# Reading a nanobody interface on a TIM barrel, mutation by mutation

The starting design is a 119-residue nanobody, modelled against the helices and loops of a TIM barrel protein from Oscillospiraceae. Every structure and reported effect here comes from computation, not measurement.

Target sequence: MKKSICIEKLFVDLPFYDRFPMVRKTGFDYVEFGSWAQHDIKKIKSLLEENRLQLGCFSGDKDYNLIDPAHCKEFLEYFKRSVEAAHFLDCKNLVIHSNALGEEGRMCTDGNDLNDRTKIACATKNLLEISKIAEAEGLYLQVEPVSTYAKPGYYMTTSDSAADIIRVVGSPNVKLLYDIYHMQLMEGDLVNTLRRNADIIGYIHIGDVPGRHEPGTGEINYPYLKHVLVDELGFDGIFAFELSPLTTMDACLEAMHAF

Starting nanobody: QVQLQESGGGLVQAGGSLRLSCAASGITLRNNSMAWYRQTPGKQRERIAIIIGKSLDWYVDSVKGRFTISRDDAKNTMYLQMNSLIPEDTAVYYCNLVRYPYDEKEEFWGRGTQVTVSS

Residues are numbered sequentially along each chain, not by an antibody scheme.

Most initial contacts come from the nanobody's CDR2 loop. Its Leu56 nestles among target residues Phe11, Met22, Lys25 and Leu253, while its Trp58 lies against Leu14 and Pro15 and hydrogen bonds to Asp18. Binder Asp57 forms a salt bridge with target Lys25, Ile52 rests on Met249, and the backbone of Lys54 hydrogen bonds to Asp250. Outside CDR2, binder Asn31 meets target Thr248, and framework Arg47 hydrogen bonds to the backbone of target Asp13.

Each variant is built on the incumbent, the best design so far, and compared with it. Mutations always refer to the binder.

## 1. G53N

Gly53 in CDR2 only grazes target Asp250. What happens when it gains a polar side chain?

Prediction: The modelled interface deteriorates, and the starting design stays. Asn53 hydrogen bonds to Asp250 and a few contacts appear elsewhere, but binder Lys54 loses its backbone bond to that aspartate and Leu56 loses target Phe11. The added side chain seems to displace its neighbours.

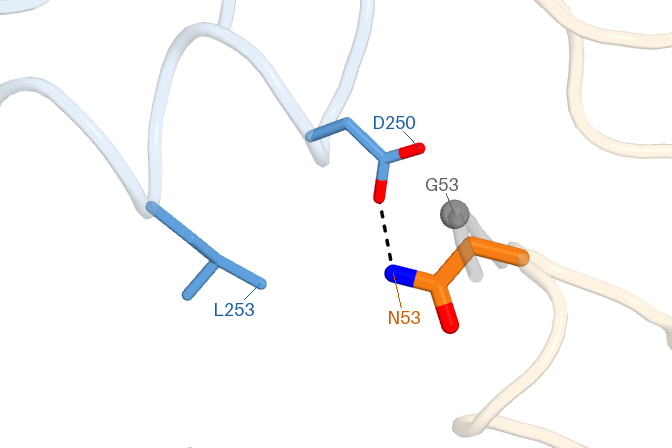
G53N beside target Asp250 and Leu253, with the old side chain gray, the new one orange and target residues blue. The close-ups each come from a single predicted structure, whose polar contacts are dashed; the text counts only contacts that most of the models share.

## 2. D103E

Asp103 in CDR3 hardly reaches target His213. What does the same charge on a longer side chain do?

Prediction: Predicted binding is essentially unchanged, so the mutation is not kept. Glu103 packs against His213 and hydrogen bonds to it, but an exposed bond may gain little over bonding to water.

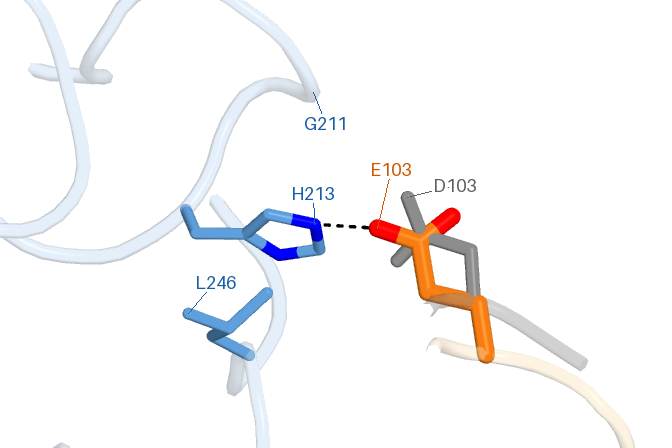
D103E with target Gly211, His213 and Leu246.

## 3. N31Q + D57W

Asn31 in CDR1 touches target Thr248, and Asp57 holds target Lys25 through a salt bridge and a backbone hydrogen bond. How do a longer amide and an aromatic ring fare?

Prediction: The pair gives weaker predicted binding and is dropped. Gln31 still meets Thr248 and Trp57 retains the backbone bond, but the salt bridge is gone. That loss is a plausible cause, though neither mutation is tested alone.

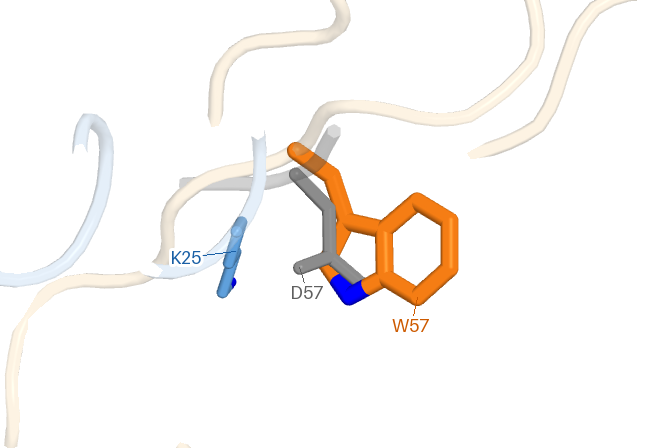
D57W next to target Lys25.

## 4. L56E

Leu56 sits among target Phe11, Met22, Lys25 and Leu253. How does glutamate do in this mix of nonpolar side chains and one positive charge?

Prediction: The modelled interface deteriorates sharply, and leucine stays. The variant has no reliable pose from which to read contacts. Burying a charge in a largely hydrophobic patch probably costs more than the nearby lysine can repay.

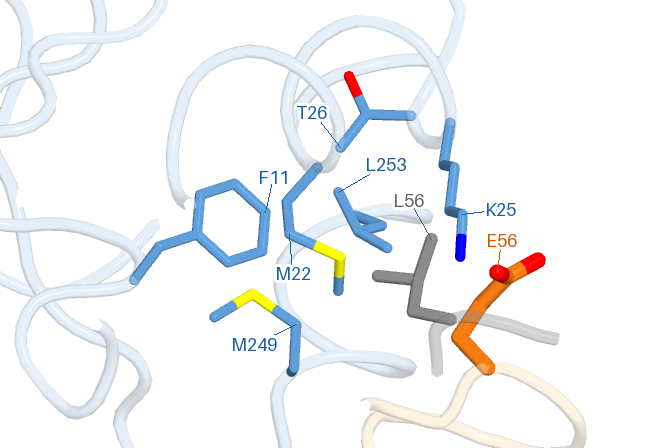
L56E amid target Phe11, Met22, Lys25, Thr26, Met249 and Leu253.

## 5. Y100Q

Tyr100 in CDR3 makes no consistent contact with the target. What comes of exchanging its ring for a flexible amide?

Prediction: The modelled interface improves, making this the new incumbent. Gln100 merely brushes target Leu246 and Thr247, but binder Tyr102 now packs against Leu246. The benefit may be indirect, with the smaller residue letting CDR3 settle against this target loop.

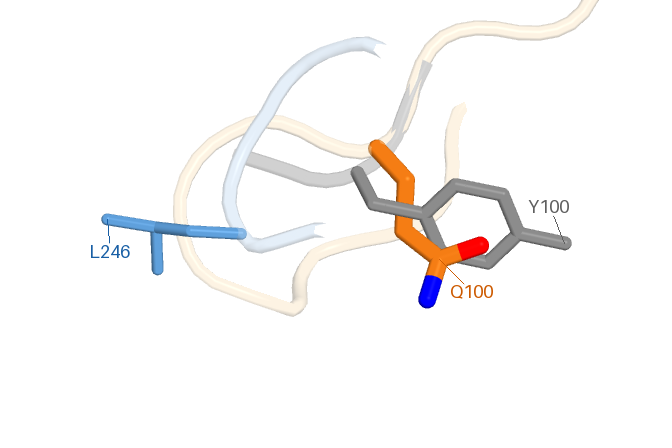
Y100Q near target Leu246.

## 6. G53R

Gly53 still lies at the edge of target Asp250. What if it becomes arginine, with the opposite charge to that aspartate?

Prediction: Predicted binding is much weaker, and the incumbent stands. No convincing pose emerges. As with asparagine, the likely difficulty is accommodating a side chain here, and complementary charge cannot help a residue that does not fit.

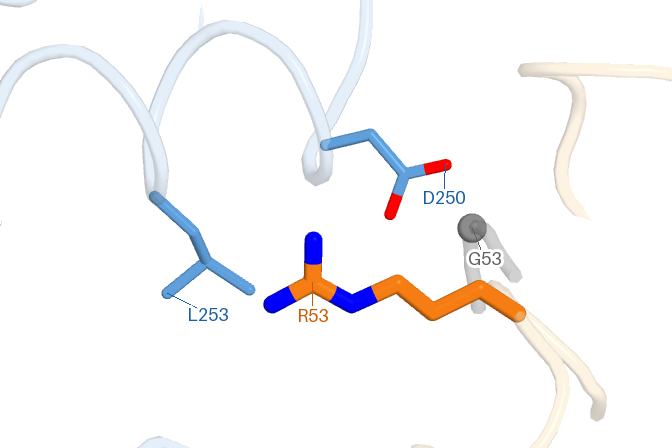
G53R with target Asp250 and Leu253, the variant laid onto the earlier design's pose.

## 7. D57E + Y102V

Asp57 pairs with target Lys25, and Tyr102 leans on target Leu246. What follows from lengthening the acid and shrinking the ring to valine?

Prediction: The modelled interface deteriorates, so neither mutation is kept. Glu57 preserves the backbone bond to Lys25 but, despite its charge, not the salt bridge. Val102 has no steady partner, and binder Asp103 loses a hydrogen bond it makes to target His213 in the incumbent. Either mutation could be responsible.

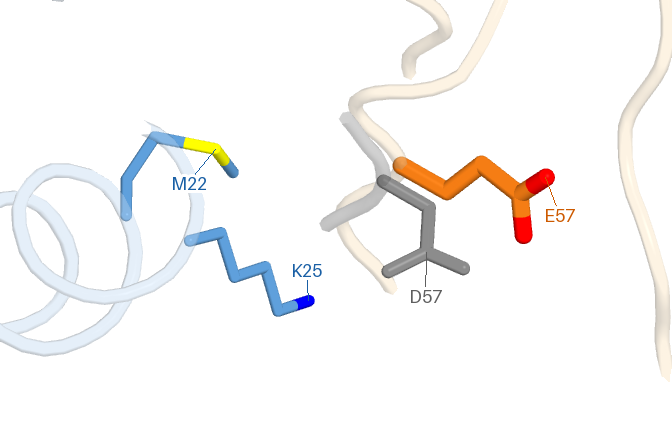
D57E beside target Met22 and Lys25.

## 8. G53I

Gly53 has only its glancing contact with target Asp250. How does a branched, nonpolar residue fare there?

Prediction: Predicted binding becomes far weaker, with no dependable pose, and glycine remains. Polar, charged and hydrophobic replacements have now all lost ground. This suggests that space is tight, or that the loop needs a backbone shape that glycine adopts most easily.

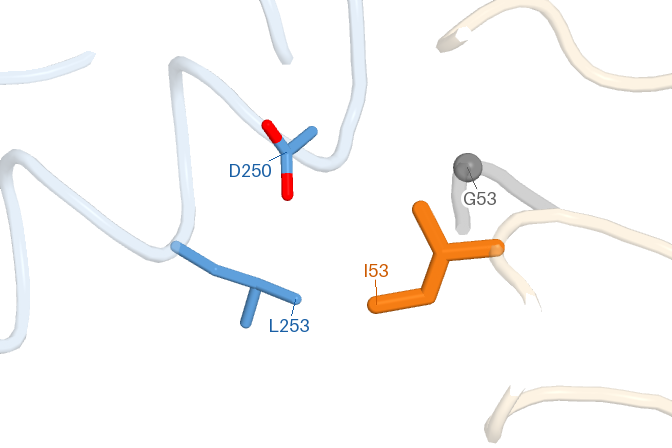
G53I near target Asp250 and Leu253.

## 9. Y102L

Tyr102 rests on target Leu246. What is the effect of a hydrophobic side chain without the ring?

Prediction: This variant has weaker predicted binding and is set aside. Leu102 makes no lasting target contact. Hydrophobicity alone appears insufficient, perhaps because the contact depends on tyrosine's reach and flat face.

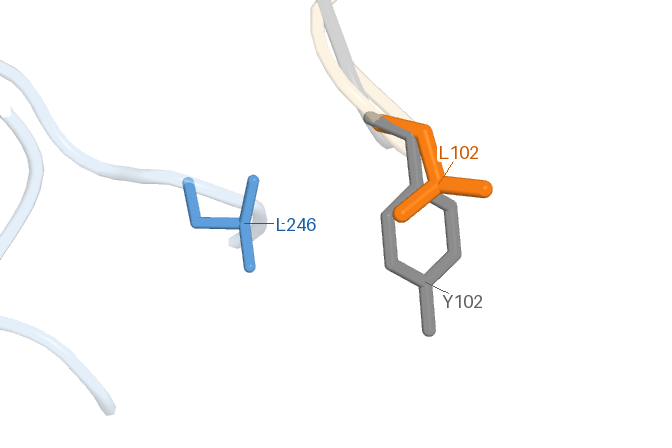
Y102L with target Leu246.

## 10. L56V + Y102E

In the incumbent, Leu56 contacts target Phe11, Met22 and Lys25, while Tyr102 contacts Leu246. What do a shorter branch and an acid make of these sites?

Prediction: The modelled interface deteriorates severely, and the incumbent holds. The binder cannot be placed with confidence. Valine may underfill the hydrophobic patch, and glutamate is an unlikely partner for Leu246, but their effects cannot be separated.

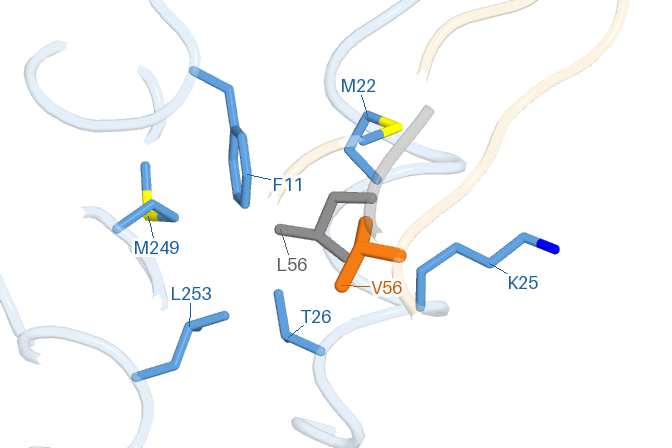
L56V among target Phe11, Met22, Lys25, Thr26, Met249 and Leu253.

## 11. S33I + K105R

Neither Ser33 in CDR1 nor Lys105 in CDR3 has a regular partner on the target. What changes with isoleucine and arginine?

Prediction: Predicted binding is stronger, and both mutations join Y100Q in the incumbent. Arg105 forms a salt bridge with target Asp13, which Ile33 touches lightly. Binder Tyr102 shifts from target Leu246 to Pro245, and Asp103 gives up its bond to His213.

Arginine's long reach and broad charged group suit a carboxylate, making the bridge an attractive explanation. Still, the credit belongs to the pair, since Ile33 could also help position the loops.

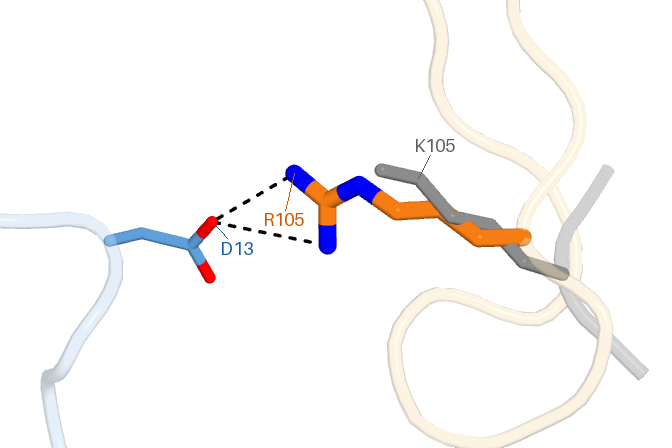
K105R beside target Asp13.

## 12. N31D + P101I

Asn31 lies against target Thr248, while Pro101 in CDR3 has no stable target contact. How does the design respond to a new charge and the removal of a proline?

Prediction: The modelled interface deteriorates markedly, and both mutations are discarded. Asp31 keeps the Thr248 contact and Ile101 finds no partner, but neighbouring Tyr102 comes away from target Pro245. Proline's rigidity may have been aiming that tyrosine, although the new charge could also contribute.

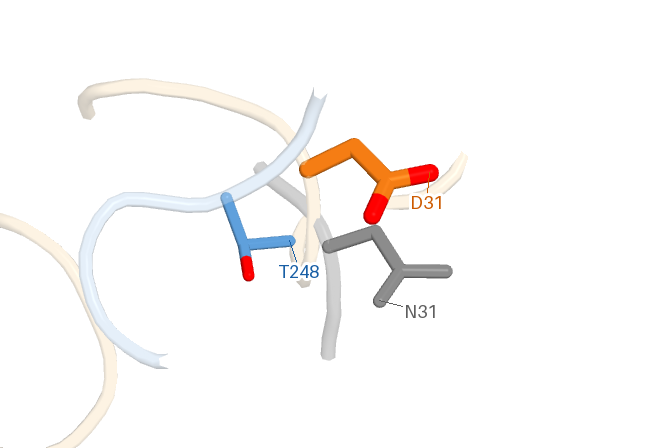
N31D next to target Thr248.

## 13. G53N + L56P

Gly53 skims target Asp250, and Leu56 covers target Phe11, Met22 and Lys25. What happens when these CDR2 residues become asparagine and proline?

Prediction: Much weaker predicted binding leaves the incumbent in place. No trustworthy pose is found. G53N was already unfavorable alone in the starting design, and proline probably adds trouble by restricting the backbone and removing leucine's reach.

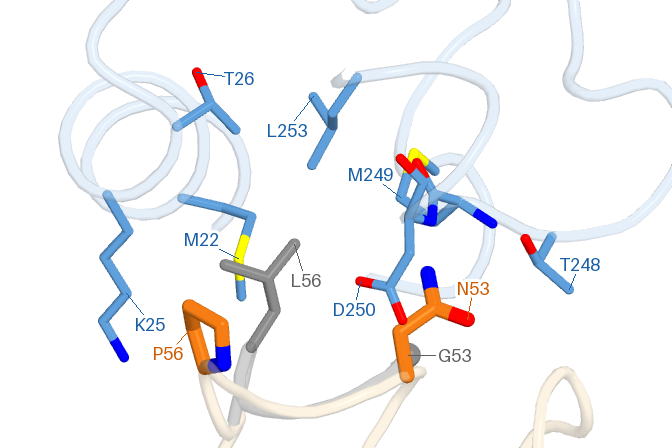
L56P + G53N with target Met22, Lys25, Thr26, Thr248, Met249, Asp250 and Leu253, the variant laid onto the earlier design's pose.

## 14. D57N + Y102I

Asp57 bridges to target Lys25, and Tyr102 now spans target Pro245, Thr247 and Thr248. How do a neutral amide and an isoleucine compare?

Prediction: The modelled interface deteriorates, and the pair is not adopted. Asn57 only skirts Met22 and Lys25, with neither the salt bridge nor the backbone bond, and Ile102 holds no steady contact. Binder Ile52 picks up target Phe11, Leu14 and Met22, apparently too little to compensate.

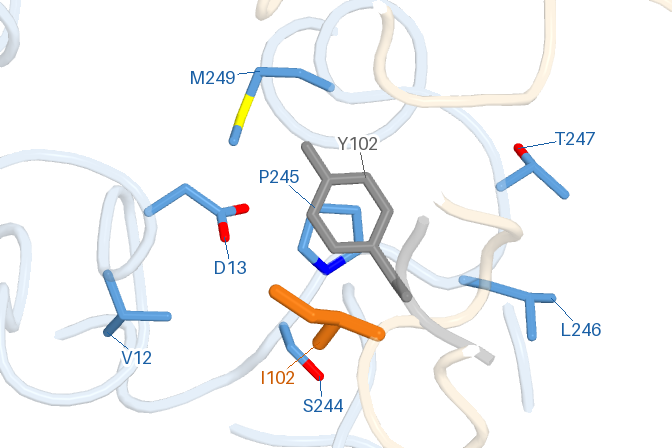
Y102I near target Val12, Asp13, Ser244, Pro245, Leu246, Thr247 and Met249.

## 15. L56P + W58F

Leu56 packs against target Phe11, Met22 and Lys25, while Trp58 covers Leu14 and Pro15 and hydrogen bonds to Asp18. What results from proline and a smaller aromatic ring?

Prediction: Predicted binding is far weaker, the pose is uncertain, and the incumbent stays. Phenylalanine lacks tryptophan's hydrogen bond donor, but L56P could account for the result by itself, so this says little about position 58 alone.

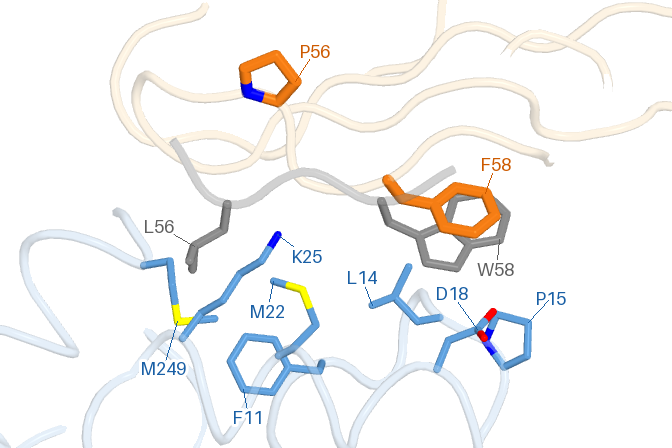
W58F + L56P with target Phe11, Leu14, Pro15, Asp18, Met22, Lys25 and Met249.

## 16. M34V + Y102L

Met34 in CDR1 has no persistent target contact, whereas Tyr102 lies along target Pro245, Thr247 and Thr248. How do valine and leucine work together?

Prediction: The modelled interface deteriorates substantially, so neither is carried forward. Leu102 packs against target Leu246 instead, and Val34 remains without a partner. Losing the ring was unfavorable before. Position 34 usually faces a nanobody's core, so valine might also unsettle CDR1, though the contacts do not show this.

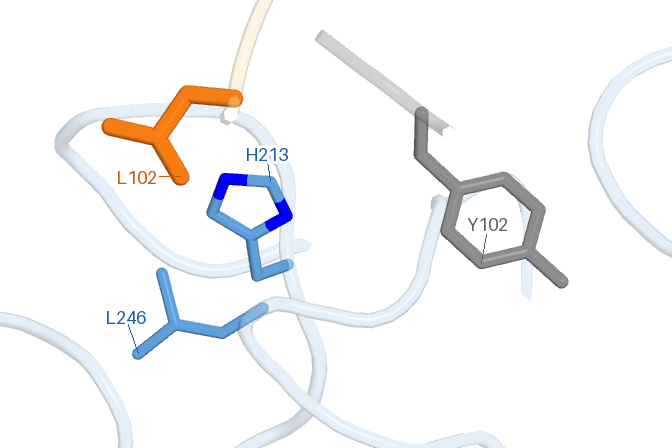
Y102L with target His213 and Leu246, the old binder laid onto the new pose.

## 17. Y102Q

Tyr102 packs along target Pro245, Thr247 and Thr248. What does glutamine, polar but not aromatic, do here?

Prediction: Predicted binding is much weaker, and tyrosine stays. Gln102 makes no consistent target contact. Together with the leucine result, this suggests that the ring's size and shape matter more than polarity or hydrophobicity alone.

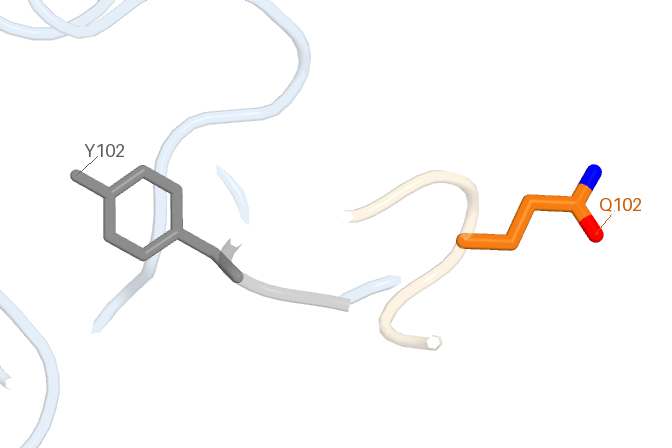
Y102Q, with the old binder laid onto the new pose and no target residue close enough to be drawn.

## The resulting design

The best design is variant 11, carrying S33I + Y100Q + K105R. Its modelled pose is confident, and its predicted binding is much stronger than that of the starting design.

Final nanobody: QVQLQESGGGLVQAGGSLRLSCAASGITLRNNIMAWYRQTPGKQRERIAIIIGKSLDWYVDSVKGRFTISRDDAKNTMYLQMNSLIPEDTAVYYCNLVRQPYDEREEFWGRGTQVTVSS

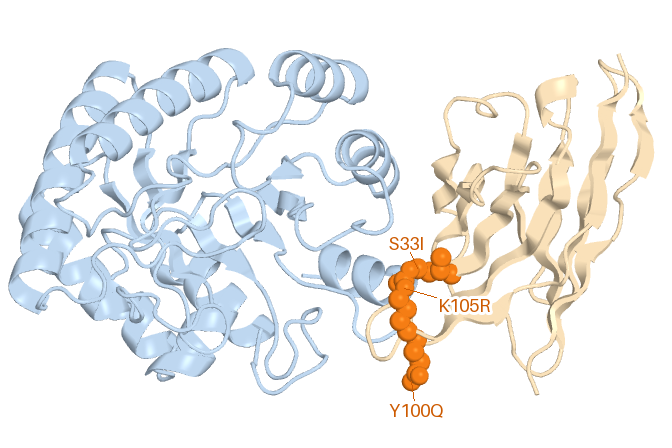
The whole final complex, with the target pale blue, the binder pale orange and side chains that differ from the start as orange spheres.

## What this target wants

The predictions favor preserving CDR2: glycine at 53 beside target Asp250, and leucine at 56 against target Phe11, Met22 and Lys25. They also lean toward aspartate at 57, the only residue tried there that forms a salt bridge with Lys25, and tryptophan at 58 against Leu14, Pro15 and Asp18. Neither of those two was changed alone, so their case is less certain. Binder Asn31, Arg47, Ile52 and Lys54 keep their original contacts in support.

In CDR3, the predictions favor glutamine over tyrosine at 100, and tyrosine at 102 against the target's Pro245 to Thr248 loop. Arginine at 105, reaching target Asp13, is favored in combination with isoleucine at 33.

They argue against adding a side chain at 53, putting an acid at 56 or removing the ring at 102. Every variant that shortens Leu56 or replaces Pro101 also fares much worse, though always alongside another mutation. An extra hydrogen bond is no assurance of stronger predicted binding, especially if it comes at the cost of existing contacts.